Designing a minibinder against a GtrA/DPMS transmembrane domain

The target is a GtrA/DPMS transmembrane domain-containing protein from Burkholderia, possibly just one domain of it.

Target sequence: MAMISLLYGERTRLVRFGVSGLGSTAIHTLVAAALFAQFDATLVTANALAFLCATAFSYLANTLWSFSSTVRTRNAVRFLAVTLAGFVETMLLARAAEALDLSRGMSIVAIALLVPPTTFVLHRLWTYR

Its site is a largely hydrophobic helical surface running from Val77 to Leu92, with Arg74 and Arg78 at one end and Arg95 at the other. A 63-residue minibinder meets it with its second and third helices.

Starting binder: SPGSEIARRLLELAKRTPDPLEKILIVAVAVIIAVQSGDPELALEALAKLGEAVEEFEEEEEQ

A model of the two together, with the target as the first chain:
């Protein structure tokens, strides 16, 4: 109940966070695809570089736009920690979905409904406090 | 797995790293590698160490 009330009162921030997340996903995909196609990068290298580019975009977009905050080292460190917690959460949810024999589509929906609200709350209550 | 071993070695290096910001960066790489290796216990361990390093960084910033 309290979490739902918090998200409702923060509609603008949540929408901006969601749009920033879509942008970050697009940047990850484009950078990884370009590294595969044009530079013959390994899978690990392409994804690591794409992750770094997407994380840099995500931090700037969320700091300046979604949360209307300032670029500070403390905020960047907290942002990185929350992003990596979300990365771990996504892996754990994918494994749980596998264990429950969920379809790929249902797994994607479950992750999309659980991970962004978790990371949004952590950013709102901790990263940019 | 080779990724899991790399992540474990990074976590050991982080223990010997006194600067909290450098420790955060080392542990962050360990988290990424543990997740990519599909090792959930190591990923959770690395994430816990990341939280500890962030606390150390913030305590030093308060000085």
């Amino acid at each position: 109940m309290a979490m739902i009330s918090l998200l409702y009162g923060e509609r603008t921030r949540l929408v901006r966070f969601g749009v920033s997340g879509l942008g970050s996903t697009a940047i990850h995909t484009l950078v990884a695809a370009a590294l595969f196609a044009q530079f013959d990068a390994t899978l690990v290298t392409a994804n690591a570089l794409a992750f770094l580019c997407a994380t840099a975009f995500s931090y700037l977009a969320n700091t300046l736009w979604s949360f209307s905050s300032t670029v500070r080292t403390r905020n960047a460190v907290r942002f990185l920690a929350v992003t990596l917690a979300g990365f771990v959460e996504t892996m754990l949810l994918a494994r749980a979905a596998e264990a429950l024999d969920l379809s790929r589509g249902m797994s994607i929906v479950a992750i999309a409904l659980l991970v962004p609200p978790t990371t949004f709350v952590l950013h709102r209550l901790w990263t940019y406090r | 797995s080779p990724g899991s071993e790399i992540a474990r070695r990074l976590l050991e290096l982080a223990k010997r790293t006194p600067d909290p910001l450098e420790k955060i960066l080392i542990v962050a790489v360990a988290v990424i590698i543990a997740v990519q290796s599909g090792d959930p216990e190591l990923a959770l361990e690395a994430l816990a160490k990341l939280g500890e390093a962030v606390e150390e960084f913030e305590e030093e910033e308060e000085q």

All structures and effects here come from comparing computed models, without any measurement. Each candidate carries substitutions in the template, the best binder so far.

We begin with glutamate in place of Lys15 and valine in place of Leu44. Relative to the template, the pair seems to leave predicted complex formation unaffected. Position 15 stays off the interface, while position 44 trades the target's Val88 for Leu92. The template stands.

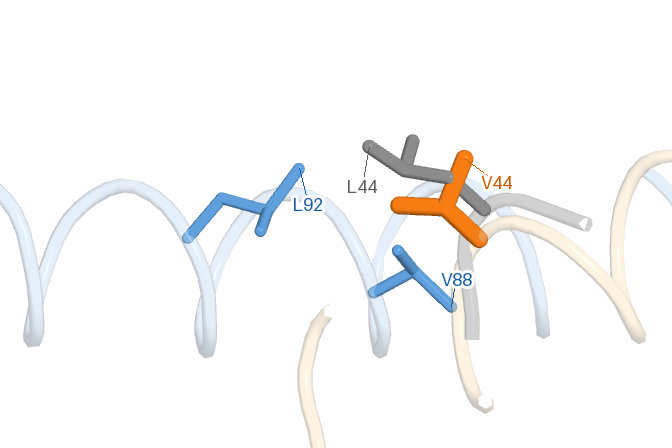
Valine replacing Leu44 near the target's Val88 and Leu92, with the old side chain gray, the new one orange and target residues blue. The close-ups each come from a single predicted structure, whose polar contacts are dashed; some don't hold up in repeat predictions, and the text doesn't count them.

Next come phenylalanine in place of Val31 and leucine in place of Ile32. These substitutions compromise predicted affinity, and the model cannot place the binder reliably. Both original residues lie against the target's Leu84, and Ile32 also meets its Phe51. Either new shape could disturb that fit.

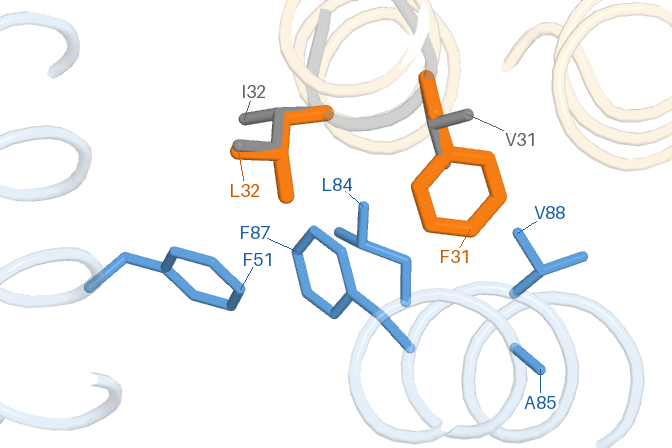
Phe31 and Leu32, laid onto the earlier pose, near the target's Phe51, Leu84 and Phe87.

The binder bearing tyrosine in place of Glu58 is predicted to engage the target less tightly. Its position becomes uncertain. Glu58 forms a salt bridge with the target's Arg78, which neutral tyrosine cannot reproduce, so the charge probably matters.

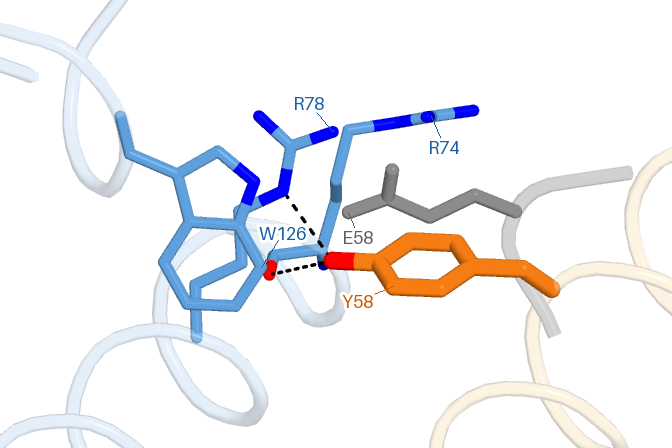
Tyrosine replacing Glu58, with the target's Arg74, Arg78 and Trp126.

Isoleucine in place of Leu44 seems to leave modelled complex formation unchanged. Like valine, it shifts the contact from the target's Val88 to Leu92, apparently an even exchange of hydrophobic partners. The template stays.

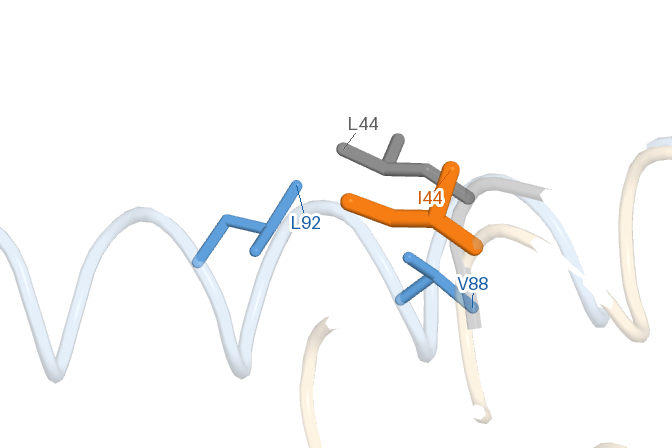
Isoleucine replacing Leu44 beside the target's Val88 and Leu92.

Now isoleucine in place of Leu44 is joined by leucine in place of Gly51. The combination boosts predicted affinity and becomes the template. Ile44 alone was neutral, which points to Leu51. It only grazes the target's Ala81, so it may also help by steadying the third helix, since leucine favors helices far more than glycine does.

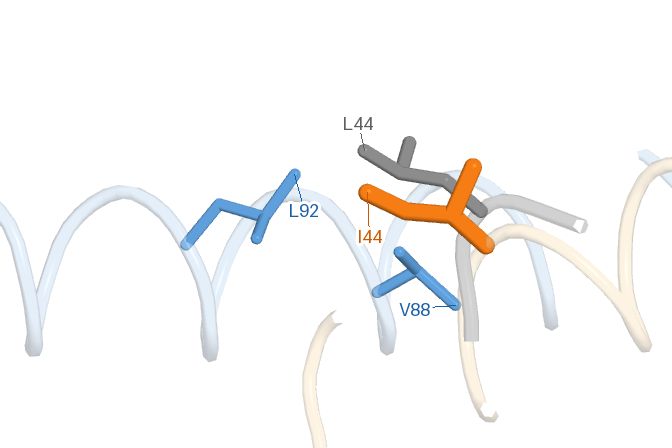
The Ile44 substitution of this pair, with the target's Val88 and Leu92.

The binder with leucine back in place of Ile44 is expected to engage the target about as tightly as the template. The contact returns from the target's Leu92 to Val88, supporting Leu51 as the source of the earlier gain. The template keeps Ile44.

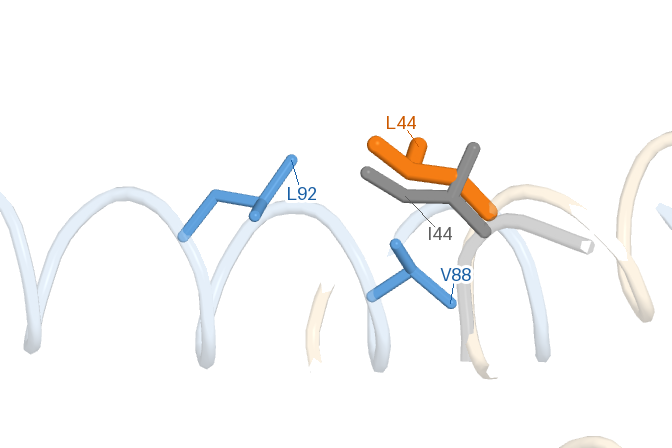
Leucine replacing Ile44 beside the target's Val88 and Leu92.

Tyrosine in place of Gly38 seems to make little difference to predicted complex formation. This loop position keeps its backbone hydrogen bond to the target's Arg95, and the tyrosine adds packing against Met91, Arg95 and Glu98, with hydrogen bonds to the latter two. The extra contacts bring no evident benefit, and glycine stays.

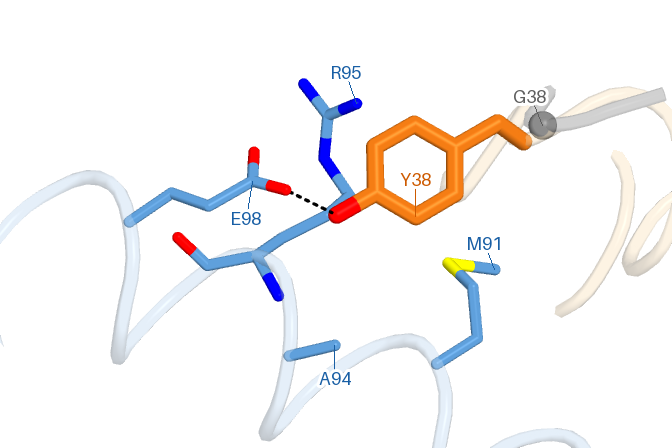
Tyrosine replacing Gly38 among the target's Met91, Arg95 and Glu98.

Take alanine in place of Gln36 with glutamate in place of Val54. The pair severely compromises predicted affinity, leaving no dependable arrangement. Gln36 only brushes the target's Val44, Asn47 and Ala48, whereas Val54 rests against its Val77 and Trp126. Burying a charge there is the likelier problem, though the two effects are not separated.

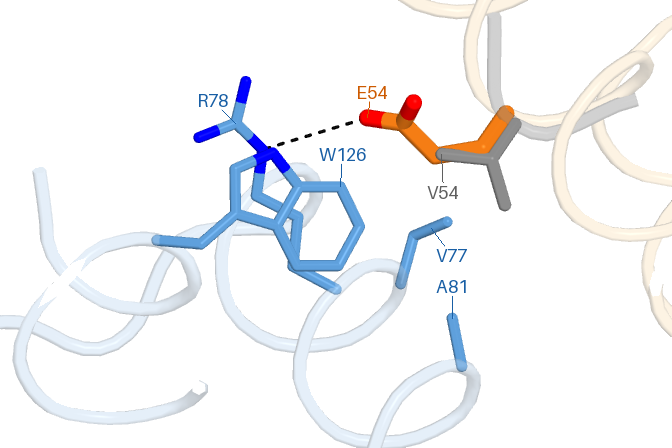
Glutamate replacing Val54, with the target's Val77, Arg78 and Trp126.

The binder bearing tyrosine in place of Ala28 and glutamate in place of Gln36 is predicted to hold the target far less tightly. The model finds no convincing fit. Ala28 sits against the target's Leu80, where a ring may lack room, but the new charge at 36 could also contribute.

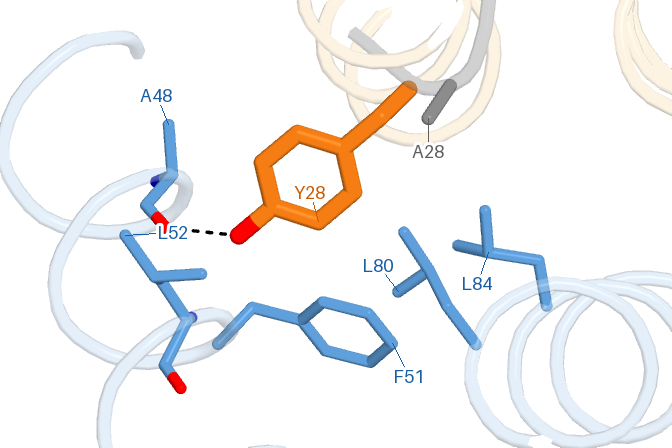
Tyrosine replacing Ala28 near the target's Phe51, Leu80 and Leu84.

Lysine in place of Pro40 seems to disfavor predicted complex formation. The binder's placement becomes doubtful. Proline leans against the target's Arg95, so lysine would plausibly bring two positive charges together, while also altering the start of the third helix.

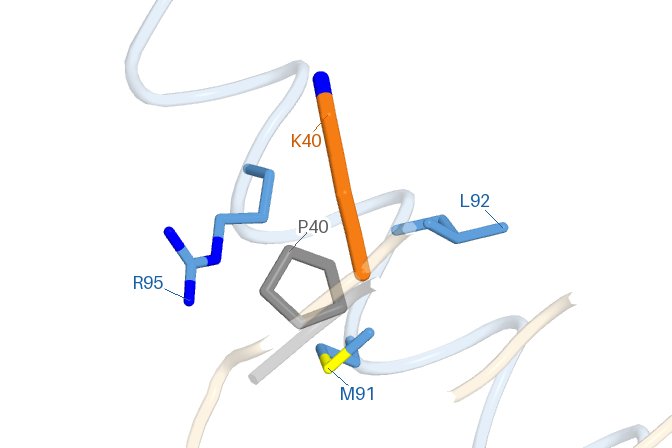
Lysine replacing Pro40, with the target's Met91, Leu92 and Arg95.

Arginine in place of Glu22 greatly boosts predicted affinity, giving a new template. Neither residue makes a lasting contact with the target, so the interface does not explain the gain. An effect on the binder's own fold or charge balance is possible.

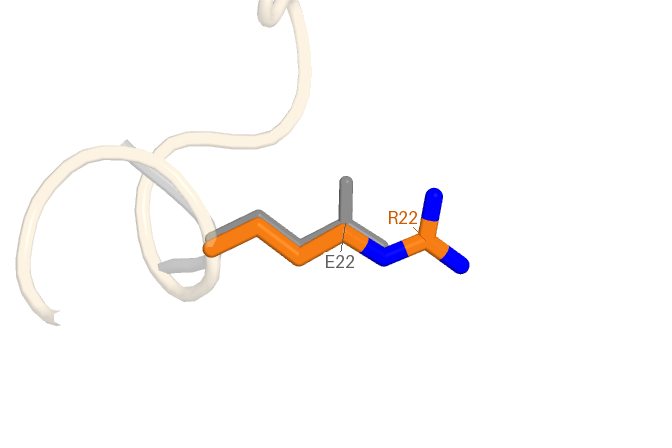
Arginine replacing Glu22, with no target residue close enough to draw.

The binder bearing valine in place of Ile33 is expected to engage the target more tightly, and it becomes the template. Position 33 gives up a faint contact with the target's Val44. The binder's Ile32 gains the target's Phe87, while its Leu47 loses Leu84, suggesting that the smaller side chain lets the helices settle differently.

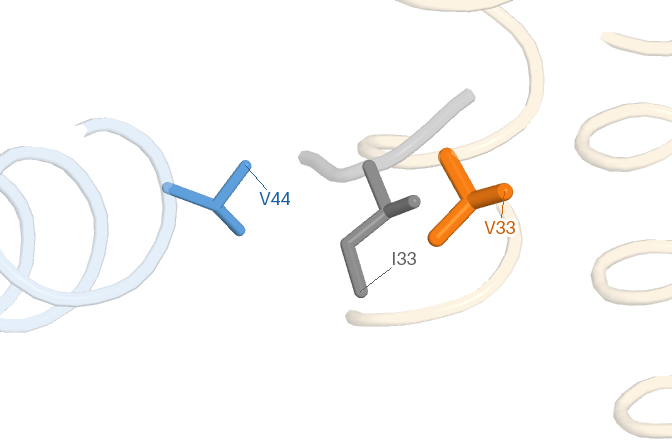
Valine replacing Ile33 near the target's Val44.

Alanine in place of Val35, with threonine in place of Gln36, seems to strongly disfavor modelled complex formation. Valine reaches the target's Phe87, Val88 and Met91, but alanine retains only Phe87, which Thr36 just skims. The binder's Leu47 regains the target's Leu84. Lost packing at 35 is a likely cause, though Thr36 may share responsibility.

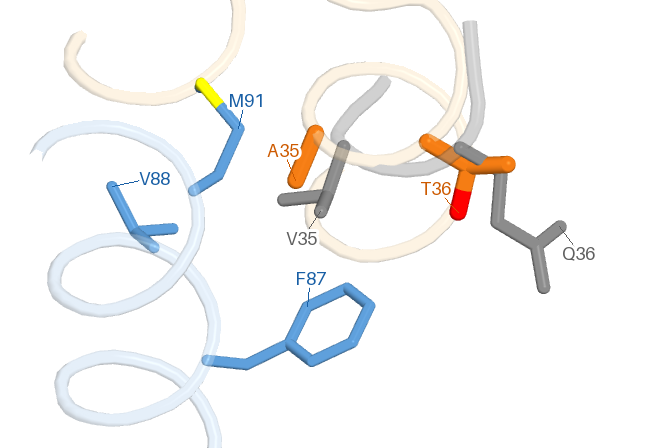
Ala35 and Thr36, with the target's Phe87, Val88 and Met91.

Phenylalanine in place of Ala28 sharply compromises predicted affinity, and no reliable complex emerges. Alanine lightly touches the target's Leu80 and Leu84. This time the ring comes alone, strengthening the inference that the space is too narrow for an aromatic side chain.

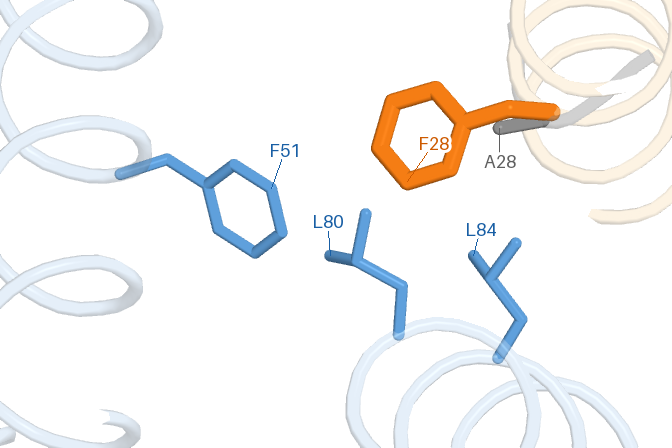
Phenylalanine replacing Ala28, with the target's Phe51, Leu80 and Leu84.

The binder bearing asparagine in place of Pro40 and phenylalanine in place of Glu61 is predicted to engage the target less tightly. Asn40 keeps the target's Met91 and Arg95, adds Leu92 and hydrogen-bonds to Arg95, while the binder's Ala43 shifts from Val88 to Met91. Position 61 loses a slight contact with the target's Arg74. Losing either proline's rigidity or the acid could outweigh the additions.

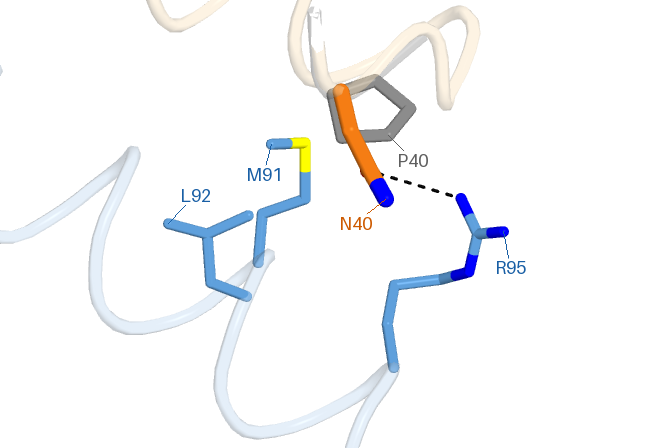
Asparagine replacing Pro40 beside the target's Met91, Leu92 and Arg95.

Leucine in place of Val35 seems to disfavor predicted complex formation heavily. The model no longer settles on a binding position. Leucine is also hydrophobic, but longer and differently branched, so the hollow among the target's Phe87, Val88 and Met91 apparently selects for shape.

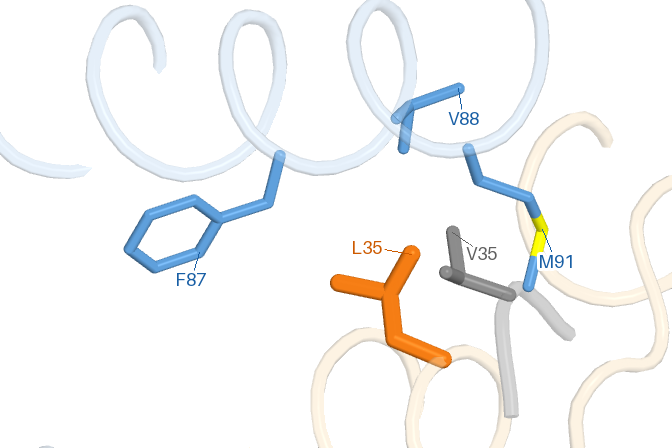
Leucine replacing Val35 among the target's Phe87, Val88 and Met91.

Leucine in place of Phe57 cuts predicted affinity steeply. The ring spans the target's Thr73 and Val77, whereas leucine reaches only Val77. A broad, flat side chain seems to cover this end of the site better.

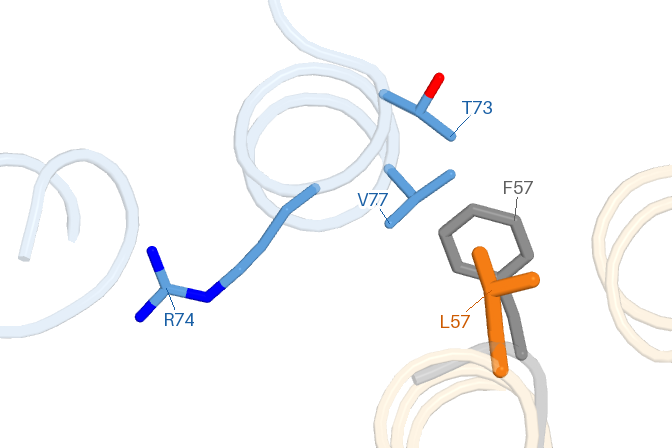
Leucine replacing Phe57, with the target's Thr73, Arg74 and Val77.

The binder bearing serine in place of Ala28 and aspartate in place of Glu62 is expected to engage the target more tightly, and both are carried forward. Serine is small and keeps the light contacts with the target's Leu80 and Leu84. Asp62, unlike the glutamate before it, forms a salt bridge with the target's Arg74, as the binder's Glu58 and Glu61 now do too. That acidic cluster is a plausible explanation, though neither substitution is tested alone.

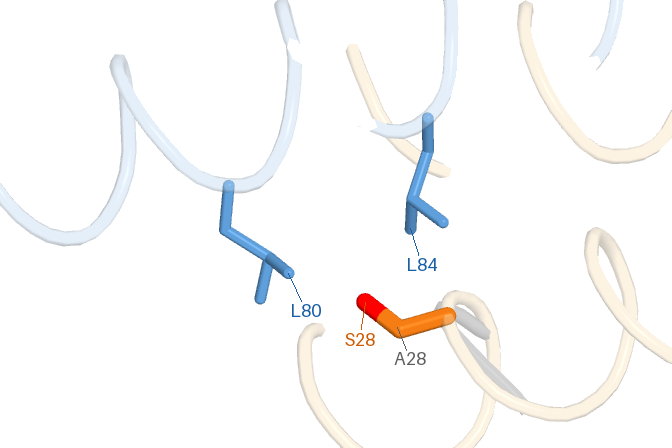
Serine replacing Ala28 beside the target's Leu80 and Leu84.

Alanine in place of Glu60 seems to leave predicted complex formation much as it is. Neither side chain holds a contact with the target, so this acid appears dispensable. The template is unchanged.

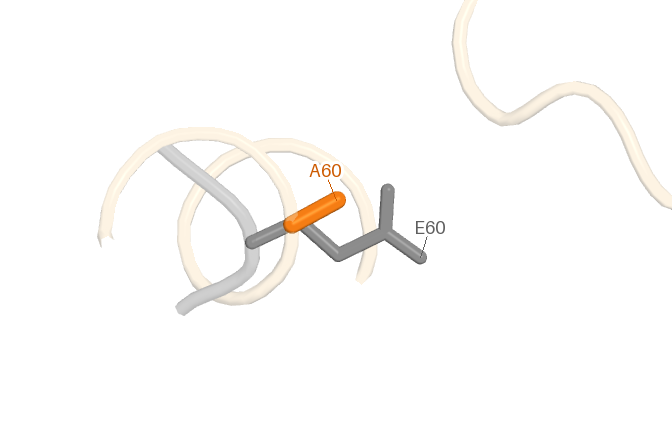
Alanine replacing Glu60, with no target residue close enough to draw.

The best design therefore carries Arg22, Ser28, Val33, Ile44, Leu51 and Asp62. It is predicted to bind far better than the starting binder, with a confidently modelled interface.

Final binder: SPGSEIARRLLELAKRTPDPLRKILIVSVAVIVAVQSGDPELAIEALAKLLEAVEEFEEEEDQ

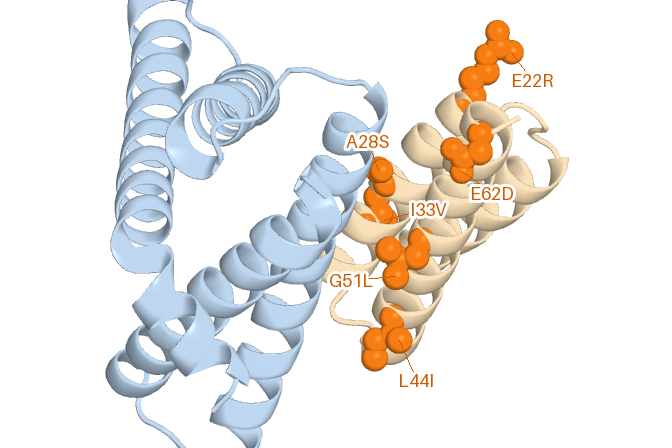
The final complex, with the target pale blue, the binder pale orange and side chains that differ from the start as orange spheres.

So what does this target want? The predictions favor a closely fitted hydrophobic face, with the binder's Val31, Ile32, Val35, Leu47 and Leu50 covering the target from Ala81 to Met91, and its Ile24, Val54 and Phe57 meeting Thr73, Val77 and Trp126. Position 35 prefers valine, 57 an aromatic ring and 28 something small, while 44 accepts leucine, isoleucine or valine. At the edges, the models favor acids at 58, 61 and 62 for the target's Arg74 and Arg78, and Pro40 beside its Arg95. They also favor Arg22, Val33 and Leu51, which make little or no contact.

The predictions argue against rings at 28, a longer side chain at 35, lysine at 40 and loss of the acid at 58. Less certainly, since these came in pairs, they discourage a charge at 54 and reshaping 31 and 32.